# Side-chain replacements in a minibinder for a PRC-barrel protein

The target is a PRC-barrel domain-containing protein from Flavobacteriaceae.

Target sequence: MSTYNNKDRNLFYLHELSDYKVSDSDKDVRGWPVKDADGHYIGEVENLLISKSDERVVYLDVEVDEEIIKANHKPYAKSALDGTHGFVNEEGENHIIIPIGLVDLDLEQEIVNTPDIGRDVFSETKRIRKGSLIDRHYETDVLESYQRDEESELTPSERMDNDPQLYKSSAYQKSYTGAY

Starting binder: MEKFKKLKIEKVRPANTKDGKFLQYLARAYDENGESRILLLRKKDGIWYDLDEKNKEVPDSVSEIENLL

A model of the two together, with the target as the first chain:
Amino acid sequence: MSTYNNKDRNLFYLHELSDYKVSDSDKDVRGWPVKDADGHYIGEVENLLISKSDERVVYLDVEVDEEIIKANHKPYAKSALDGTHGFVNEEGENHIIIPIGLVDLDLEQEIVNTPDIGRDVFSETKRIRKGSLIDRHYETDVLESYQRDEESELTPSERMDNDPQLYKSSAYQKSYTGAY
Amino acid sequence: MEKFKKLKIEKVRPANTKDGKFLQYLARAYDENGESRILLLRKKDGIWYDLDEKNKEVPDSVSEIENLL
Repeated sequence: MSTYNNKDRNLFYLHELSDYKVSDSDKDVRGWPVKDADGHYIGEVENLLISKSDERVVYLDVEVDEEIIKANHKPYAKSALDGTHGFVNEEGENHIIIPIGLVDLDLEQEIVNTPDIGRDVFSETKRIRKGSLIDRHYETDVLESYQRDEESELTPSERMDNDPQLYKSSAYQKSYTGAY
Repeated sequence: MEKFKKLKIEKVRPANTKDGKFLQYLARAYDENGESRILLLRKKDGIWYDLDEKNKEVPDSVSEIENLL
């Protein structure tokens, strides 16, 4: 049996969890603009992704601006809707996720900064449709895209199984709990 | 510094900061070649300020501001 089945599902959008809410001690960052390492707008936080086993936000779900899609356009000859590559250029298929440890929250202006992720990287990162179920394969593809220069802190098994050890790596460490 | 000729105000959201509440505007800014990007703006006393430039006033080179809200 696959280690990924719906009965043992761990990663949820906040809206799928009726008994969870944004923590009273944290700001709800949904709606905040997101900026790349050069301070340029790349999108807006649409939703929060919660690890139930960790009882905290582990990703921001971001709707990407059309200019990011256009900024590093690759030939559309390969399907974004199948296989191992979900790169999509159609309306409504313009979301990405960002590990919470890779963002820096500007509480003064209500802006999400990503100090180590450039515009080029965002434009080359695998995208999904709004509300898509997030599987470990997509999580791994996204993390590898953001950390191109880094050796993984986790074994291949820890990255490919639906094992919450993934969220113990530095990319997921932040004092922001977000919701529980 | 980029020279923007036109701004289209496409979206507004309220922001609650330690300095108080303000409206954060998303404006698509176009240069002379028609290429664009999003700027984050604040409006104060009829004047537009660029949040990304430490609240500097939007330059005089901008000759057209279209509010799509």

All structures and binding outcomes here are computed predictions rather than measurements.

## Trial 1: E53K

Gain, loss or no change from E53K in the binder?

Result: Essentially no change is predicted. This loop position makes no lasting contact with the target as glutamate or lysine, which probably explains why reversing its charge matters so little. The starting binder remains the reference, the best design so far, on which each trial builds.

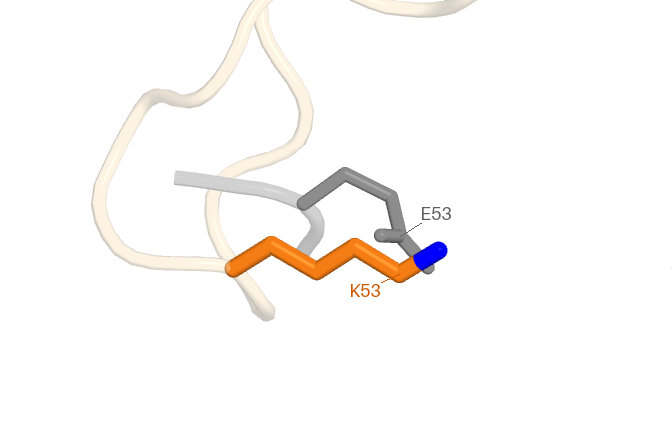
E53K, with the old side chain gray and the new one orange; target residues are blue in close-ups, but none is near enough to appear here. Each close-up shows one of several predicted models, with close polar atoms joined by dashes; only those that persist from model to model count as bonds in the text.

## Trial 2: A15V

Is binding to the target preserved in the A15V variant?

Result: Preserved and improved, by prediction. Alanine and valine both rest against target E110 from the first strand. Valine offers more nonpolar surface and suits a strand, either of which may help. The other changes do not explain the gain: binder N16 loses its backbone hydrogen bond to target E110, and binder E35 approaches the like-charged target E67. A15V enters the reference.

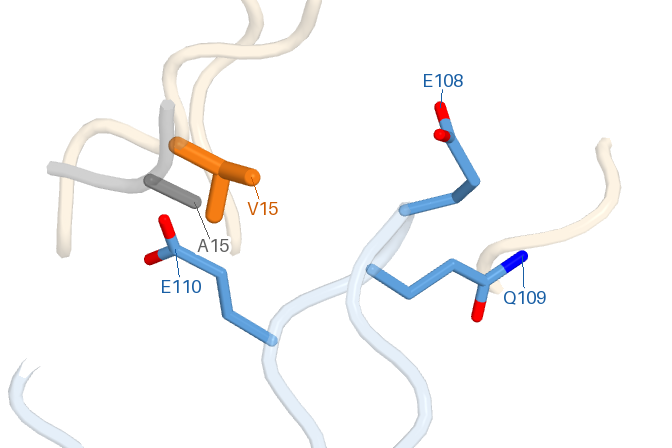
A15V with target E108, Q109 and E110.

## Trial 3: N16A and R28M

Are N16A and R28M worth making together?

Result: Probably not; binding is predicted to fall sharply, and no reliable complex forms. In the reference, the first strand's N16 hydrogen-bonds through its backbone to target K27, while the second strand's R28 forms salt bridges with target D65 and E66. Alanine retains a backbone, but methionine has no charge to offer those acids. That makes R28M the likelier cause, though the pair cannot establish it.

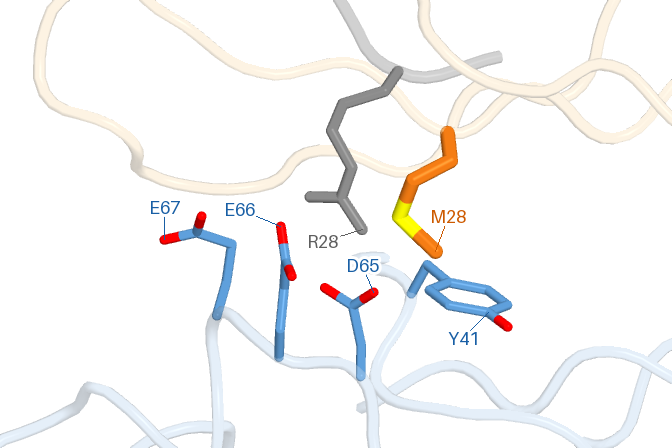
R28M, laid onto the earlier design's pose, with target Y41, D65, E66 and E67.

## Trial 4: K11R and L51I

Do K11R and L51I bring a gain, a loss or no change?

Result: A large predicted loss, with no dependable binding pose. Binder K11, in the first strand, had a salt bridge to target E44, and L51, in the fourth, lay against target Q109 and I111. The replacements preserve charge and hydrophobicity, so shape may be the difficulty, but we cannot tell at which position.

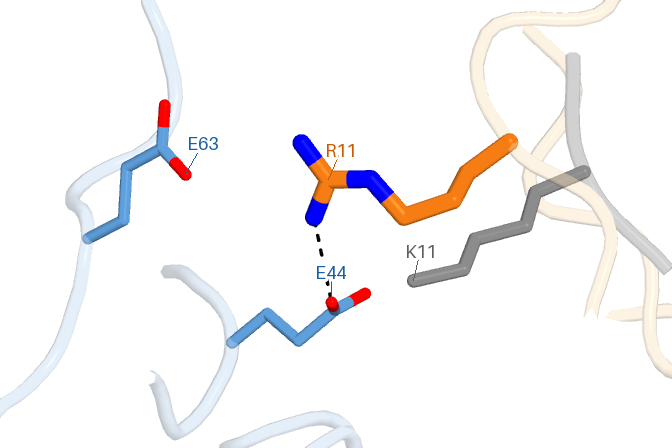
K11R with target E44 and E63.

## Trial 5: V15M

Does binding hold up with V15M?

Result: No, it is predicted to weaken. The longer methionine reaches target Q109 as well as E110. However, binder R13 loses its packing and hydrogen bond with target G31, and binder N16 loses its bond to target K27. Extra bulk seems to disturb the rest of the first strand, so valine stays.

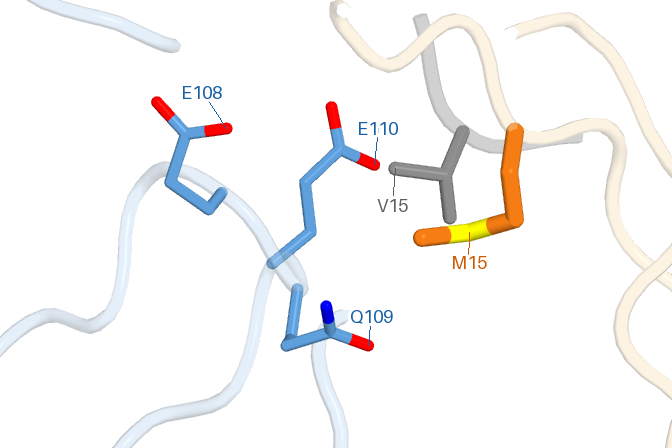
V15M with target E108, Q109 and E110.

## Trial 6: V15F and F22L

Suppose we combine V15F and F22L. Is that worthwhile?

Result: Probably not; weaker binding is expected. Phenylalanine at binder position 15 adds contact with target Q109, while leucine at 22, in the second strand, gives up a faint touch on target E108 and Q109. Binder R13 and N16 lose hydrogen bonds to target E110 and K27 respectively, and binder T17 leaves target E108. This resembles the disturbance with methionine, although F22L may contribute.

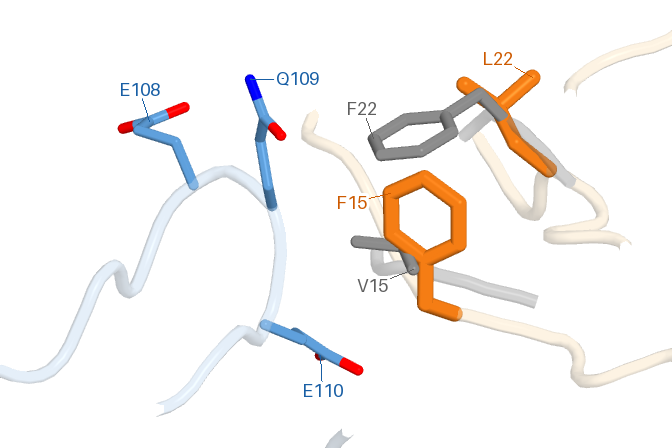
V15F and F22L with target E108, Q109 and E110.

## Trial 7: R28D

Gain, loss or no change from R28D?

Result: A large loss is predicted, and the binder finds no convincing placement. Arginine paired with target D65 and E66 and lay along E66. Aspartate is shorter and brings negative charge to an acidic patch. Together with the methionine variant, this suggests that the position needs a positive side chain.

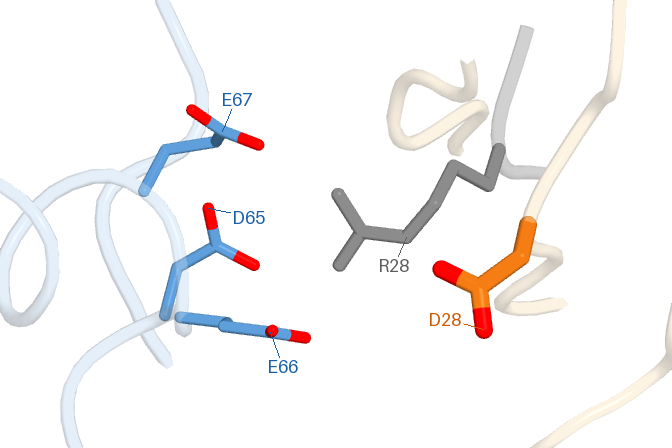
R28D with target D65, E66 and E67.

## Trial 8: L40Y

Is binding preserved in the L40Y variant?

Result: No, it is greatly reduced in the prediction, leaving the pose uncertain. From the third strand, leucine nestles against target P33, K35 and I111. These offer a largely nonpolar surface, counting the lysine's carbon chain. Tyrosine's broad ring and hydroxyl probably do not fit there.

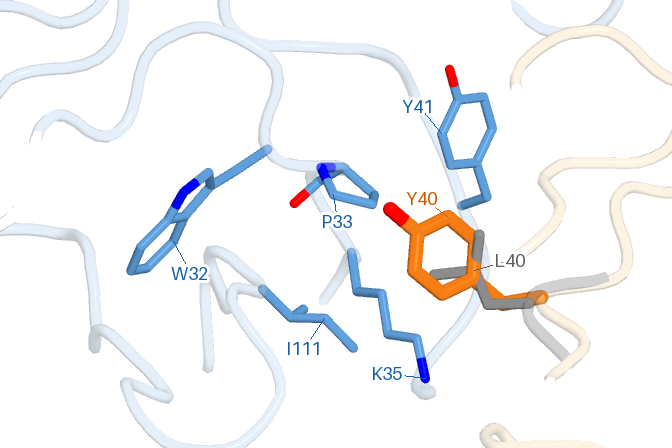
L40Y, laid onto the earlier design's pose, with target W32, P33, K35, Y41 and I111.

## Trial 9: R13F

Is R13F worth making?

Result: Probably not; predicted binding drops steeply and no trustworthy complex emerges. This first-strand arginine lies against target G31 and W32, hydrogen-bonds to the backbone of G31 and E110, and forms a salt bridge with E110. Phenylalanine could supply packing, but its side chain has neither charge nor hydrogen-bond donors, a plausible reason for the loss.

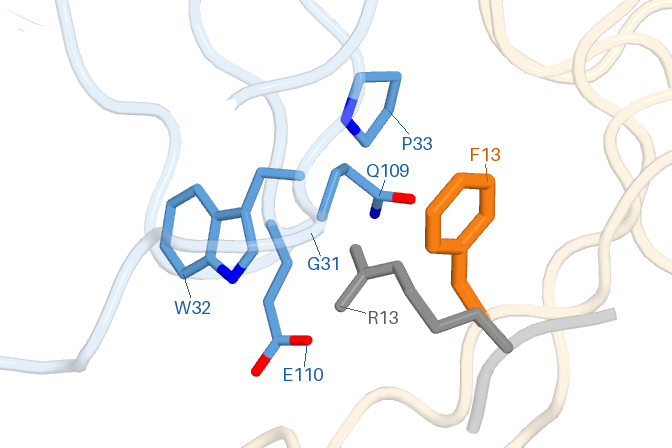
R13F with target G31, W32, P33, Q109 and E110.

## Trial 10: P14K and L40A

What comes of P14K with L40A: gain, loss or no change?

Result: A large predicted loss, without a settled pose. Binder P14 only grazes target E110, though proline may help shape the first strand. Alanine at 40 would remove much of the packing against target P33, K35 and I111. Either replacement could be responsible.

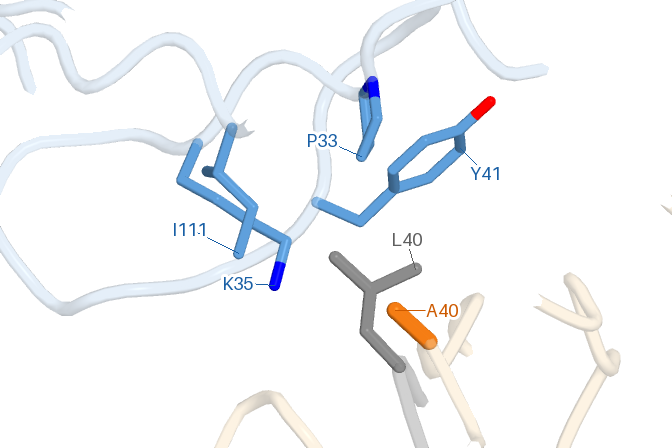
L40A with target P33, K35, Y41 and I111.

## Trial 11: V15I and I38K

Does binding survive V15I and I38K?

Result: It is predicted to be reduced. Isoleucine at binder position 15 reaches target Q109 as well as E110. Lysine at 38, in the third strand, keeps the contact with target Y41 and adds a salt bridge to target D65. Meanwhile, binder R28 loses its own bridge to D65 and its packing on target E66. The two positive side chains may compete, although V15I could also account for the decline.

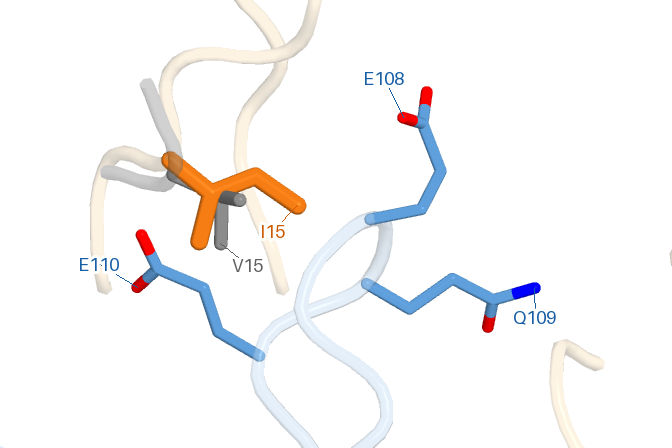
V15I with target E108, Q109 and E110.

## Trial 12: Q24R and S36A

Would Q24R with S36A be worth it?

Result: Probably, yes. A gain in binding is predicted. At position 24, in the second strand, arginine keeps glutamine's packing on target P33 and hydrogen bond to the Q109 backbone, and adds a bond to the E110 backbone. Its charge should also suit this acidic loop. Alanine at 36, in the third strand, exchanges a hydrogen bond to target E67 for a slight touch.

Elsewhere, binder T17 gains contact with target Q109, while binder R13 and V15 give up some contacts around target W32 and E110. Q24R is the more plausible contributor, but it is not tested alone. Both replacements enter the reference.

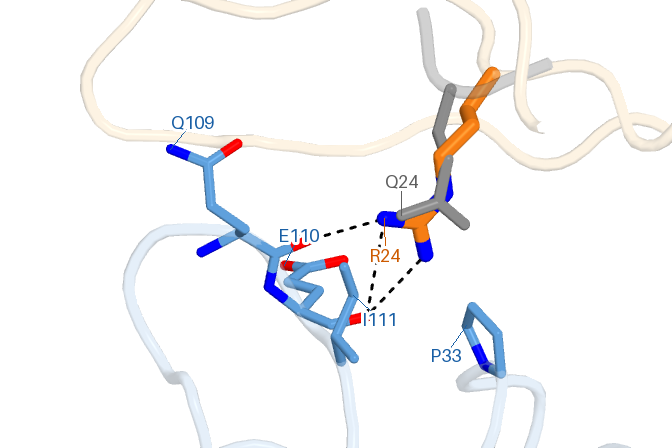
Q24R with target P33, Q109, E110 and I111.

## Trial 13: D52R

Gain, loss or no change from D52R?

Result: A severe loss is predicted, and the binder has no clear placement. The fourth strand's aspartate formed a salt bridge with target K35. Arginine would put a bulky positive group beside that lysine. Although much of this site is acidic, local repulsion or crowding probably dominates here.

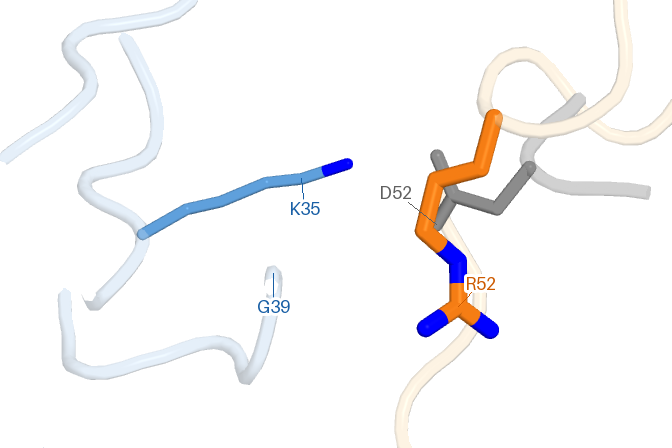
D52R with target K35 and G39.

## Trial 14: P14R and K18R

Is binding preserved with P14R and K18R?

Result: No, it is predicted to fall a long way, with no credible pose. Binder P14 brushed target E110, and loop residue K18 lay against target E108, sharing a backbone hydrogen bond with it. Arginine at 18 keeps the charge and could keep that bond. Both variants lacking P14 fare badly, which casts suspicion on removing the proline, but each carries a second replacement.

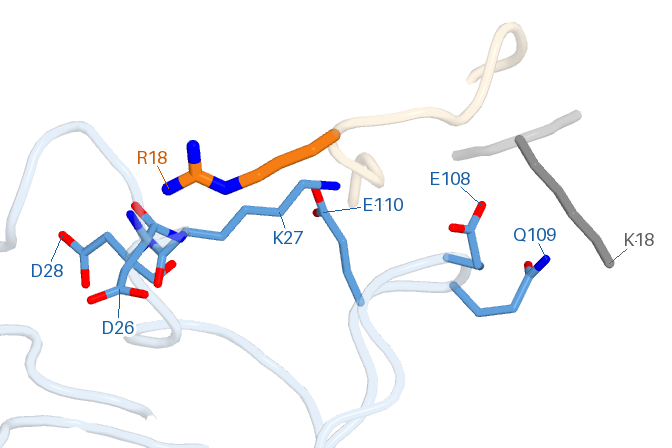
K18R, laid onto the earlier design's pose, with target D26, K27, D28, E108, Q109 and E110.

## Trial 15: I38L

And I38L, is that worth making?

Result: Probably not; a large fall in binding is predicted, and the pose becomes unreliable. Binder I38 sits against the ring of target Y41. Leucine has the same size and similar hydrophobicity but branches farther from the backbone. Shape may matter, yet the lysine variant retained a pose, so the contacts do not explain a loss this large.

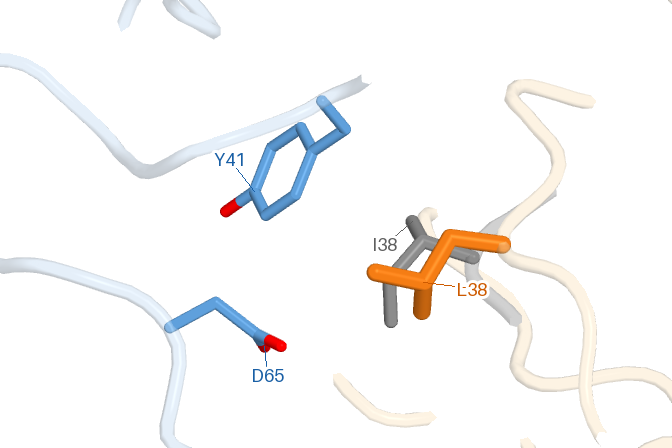
I38L with target Y41 and D65.

## Trial 16: L26Y

Does L26Y give a gain, a loss or no change?

Result: A predicted gain. Both residues meet target Y41 from the second strand, and tyrosine's ring may make a broader contact with that aromatic partner. Binder A36 now settles against target E67 and binder R37 against target H40, while binder R13 stops packing on target G31. L26Y joins the reference.

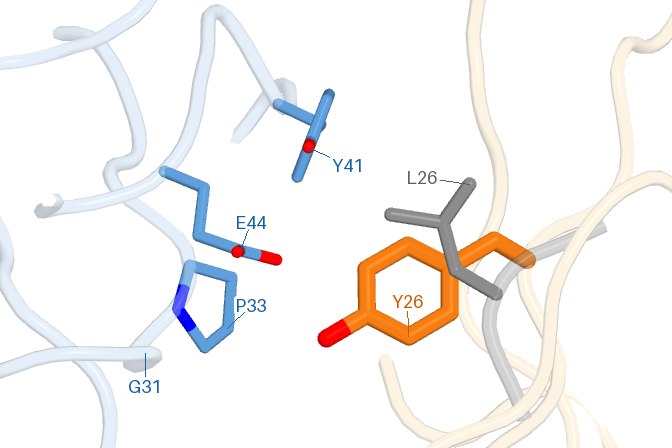
L26Y with target G31, P33, Y41 and E44.

## Trial 17: A36S and D60I

Is binding preserved with A36S and D60I?

Result: Preserved and improved, according to the prediction. Serine at binder position 36 restores the hydrogen bond to target E67. Position 60, in a binder loop, has no lasting target contact as aspartate or isoleucine. The restored bond is a plausible explanation, but an indirect effect of D60I cannot be excluded.

Binder R24 shifts its packing from target P33 to I111 and gains a hydrogen bond to target Q109, and binder L40 reaches target Y41. Salt bridges from binder R28 to target E67 and from binder D52 to target K35 disappear. Both replacements are kept.

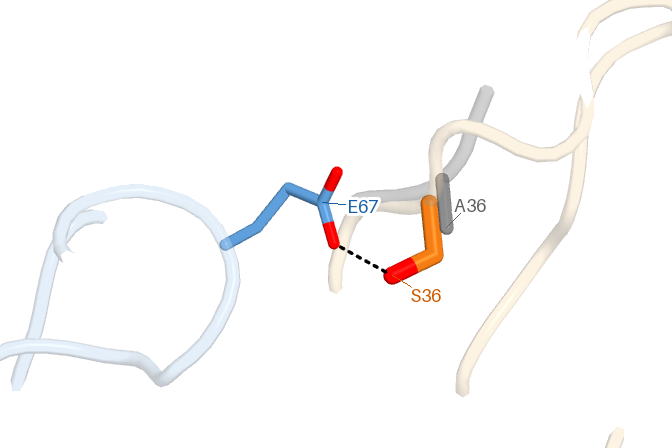
A36S with target E67.

## What this target wants from a binder

The best design carries A15V, Q24R, L26Y and D60I, with position 36 back to its original serine. It is predicted to bind far better than the starting binder, with a confidently modelled interface.

Final binder: MEKFKKLKIEKVRPVNTKDGKFLRYYARAYDENGESRILLLRKKDGIWYDLDEKNKEVPISVSEIENLL

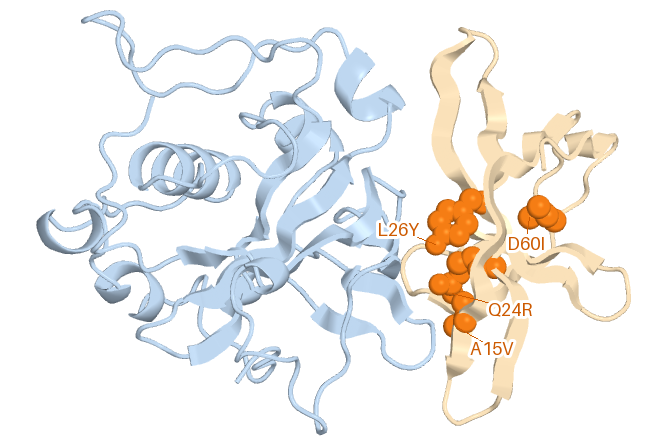
The whole final complex, with the target pale blue, the binder pale orange and side chains that differ from the start as orange spheres.

The predictions favor a closely fitted nonpolar center, with binder Y26, I38 and L40 against target Y41, and L40 also against target P33 and I111. Binder V15 beside target E110 does better than alanine or methionine, and binder L51 rests on target Q109.

Around this center, they favor polar groups matched to their neighbors. Binder R28 pairs with target D65 and E66, binder K11 with target E44, and binder S36 with target E67. Binder R24 hydrogen-bonds to target Q109, and binder N55 to target K35, D106 and N113. Binder R13 and D52 seem worth keeping, although their earlier contacts do not persist in the final model.

The predictions disfavor negative charge at binder position 28, arginine at 52, phenylalanine at 13, tyrosine at 40, leucine at 38 and probably anything bulkier than valine at 15. Removing P14 also looks risky. Even a chemically conservative replacement can be costly here, and an added contact may not pay when neighboring contacts are lost.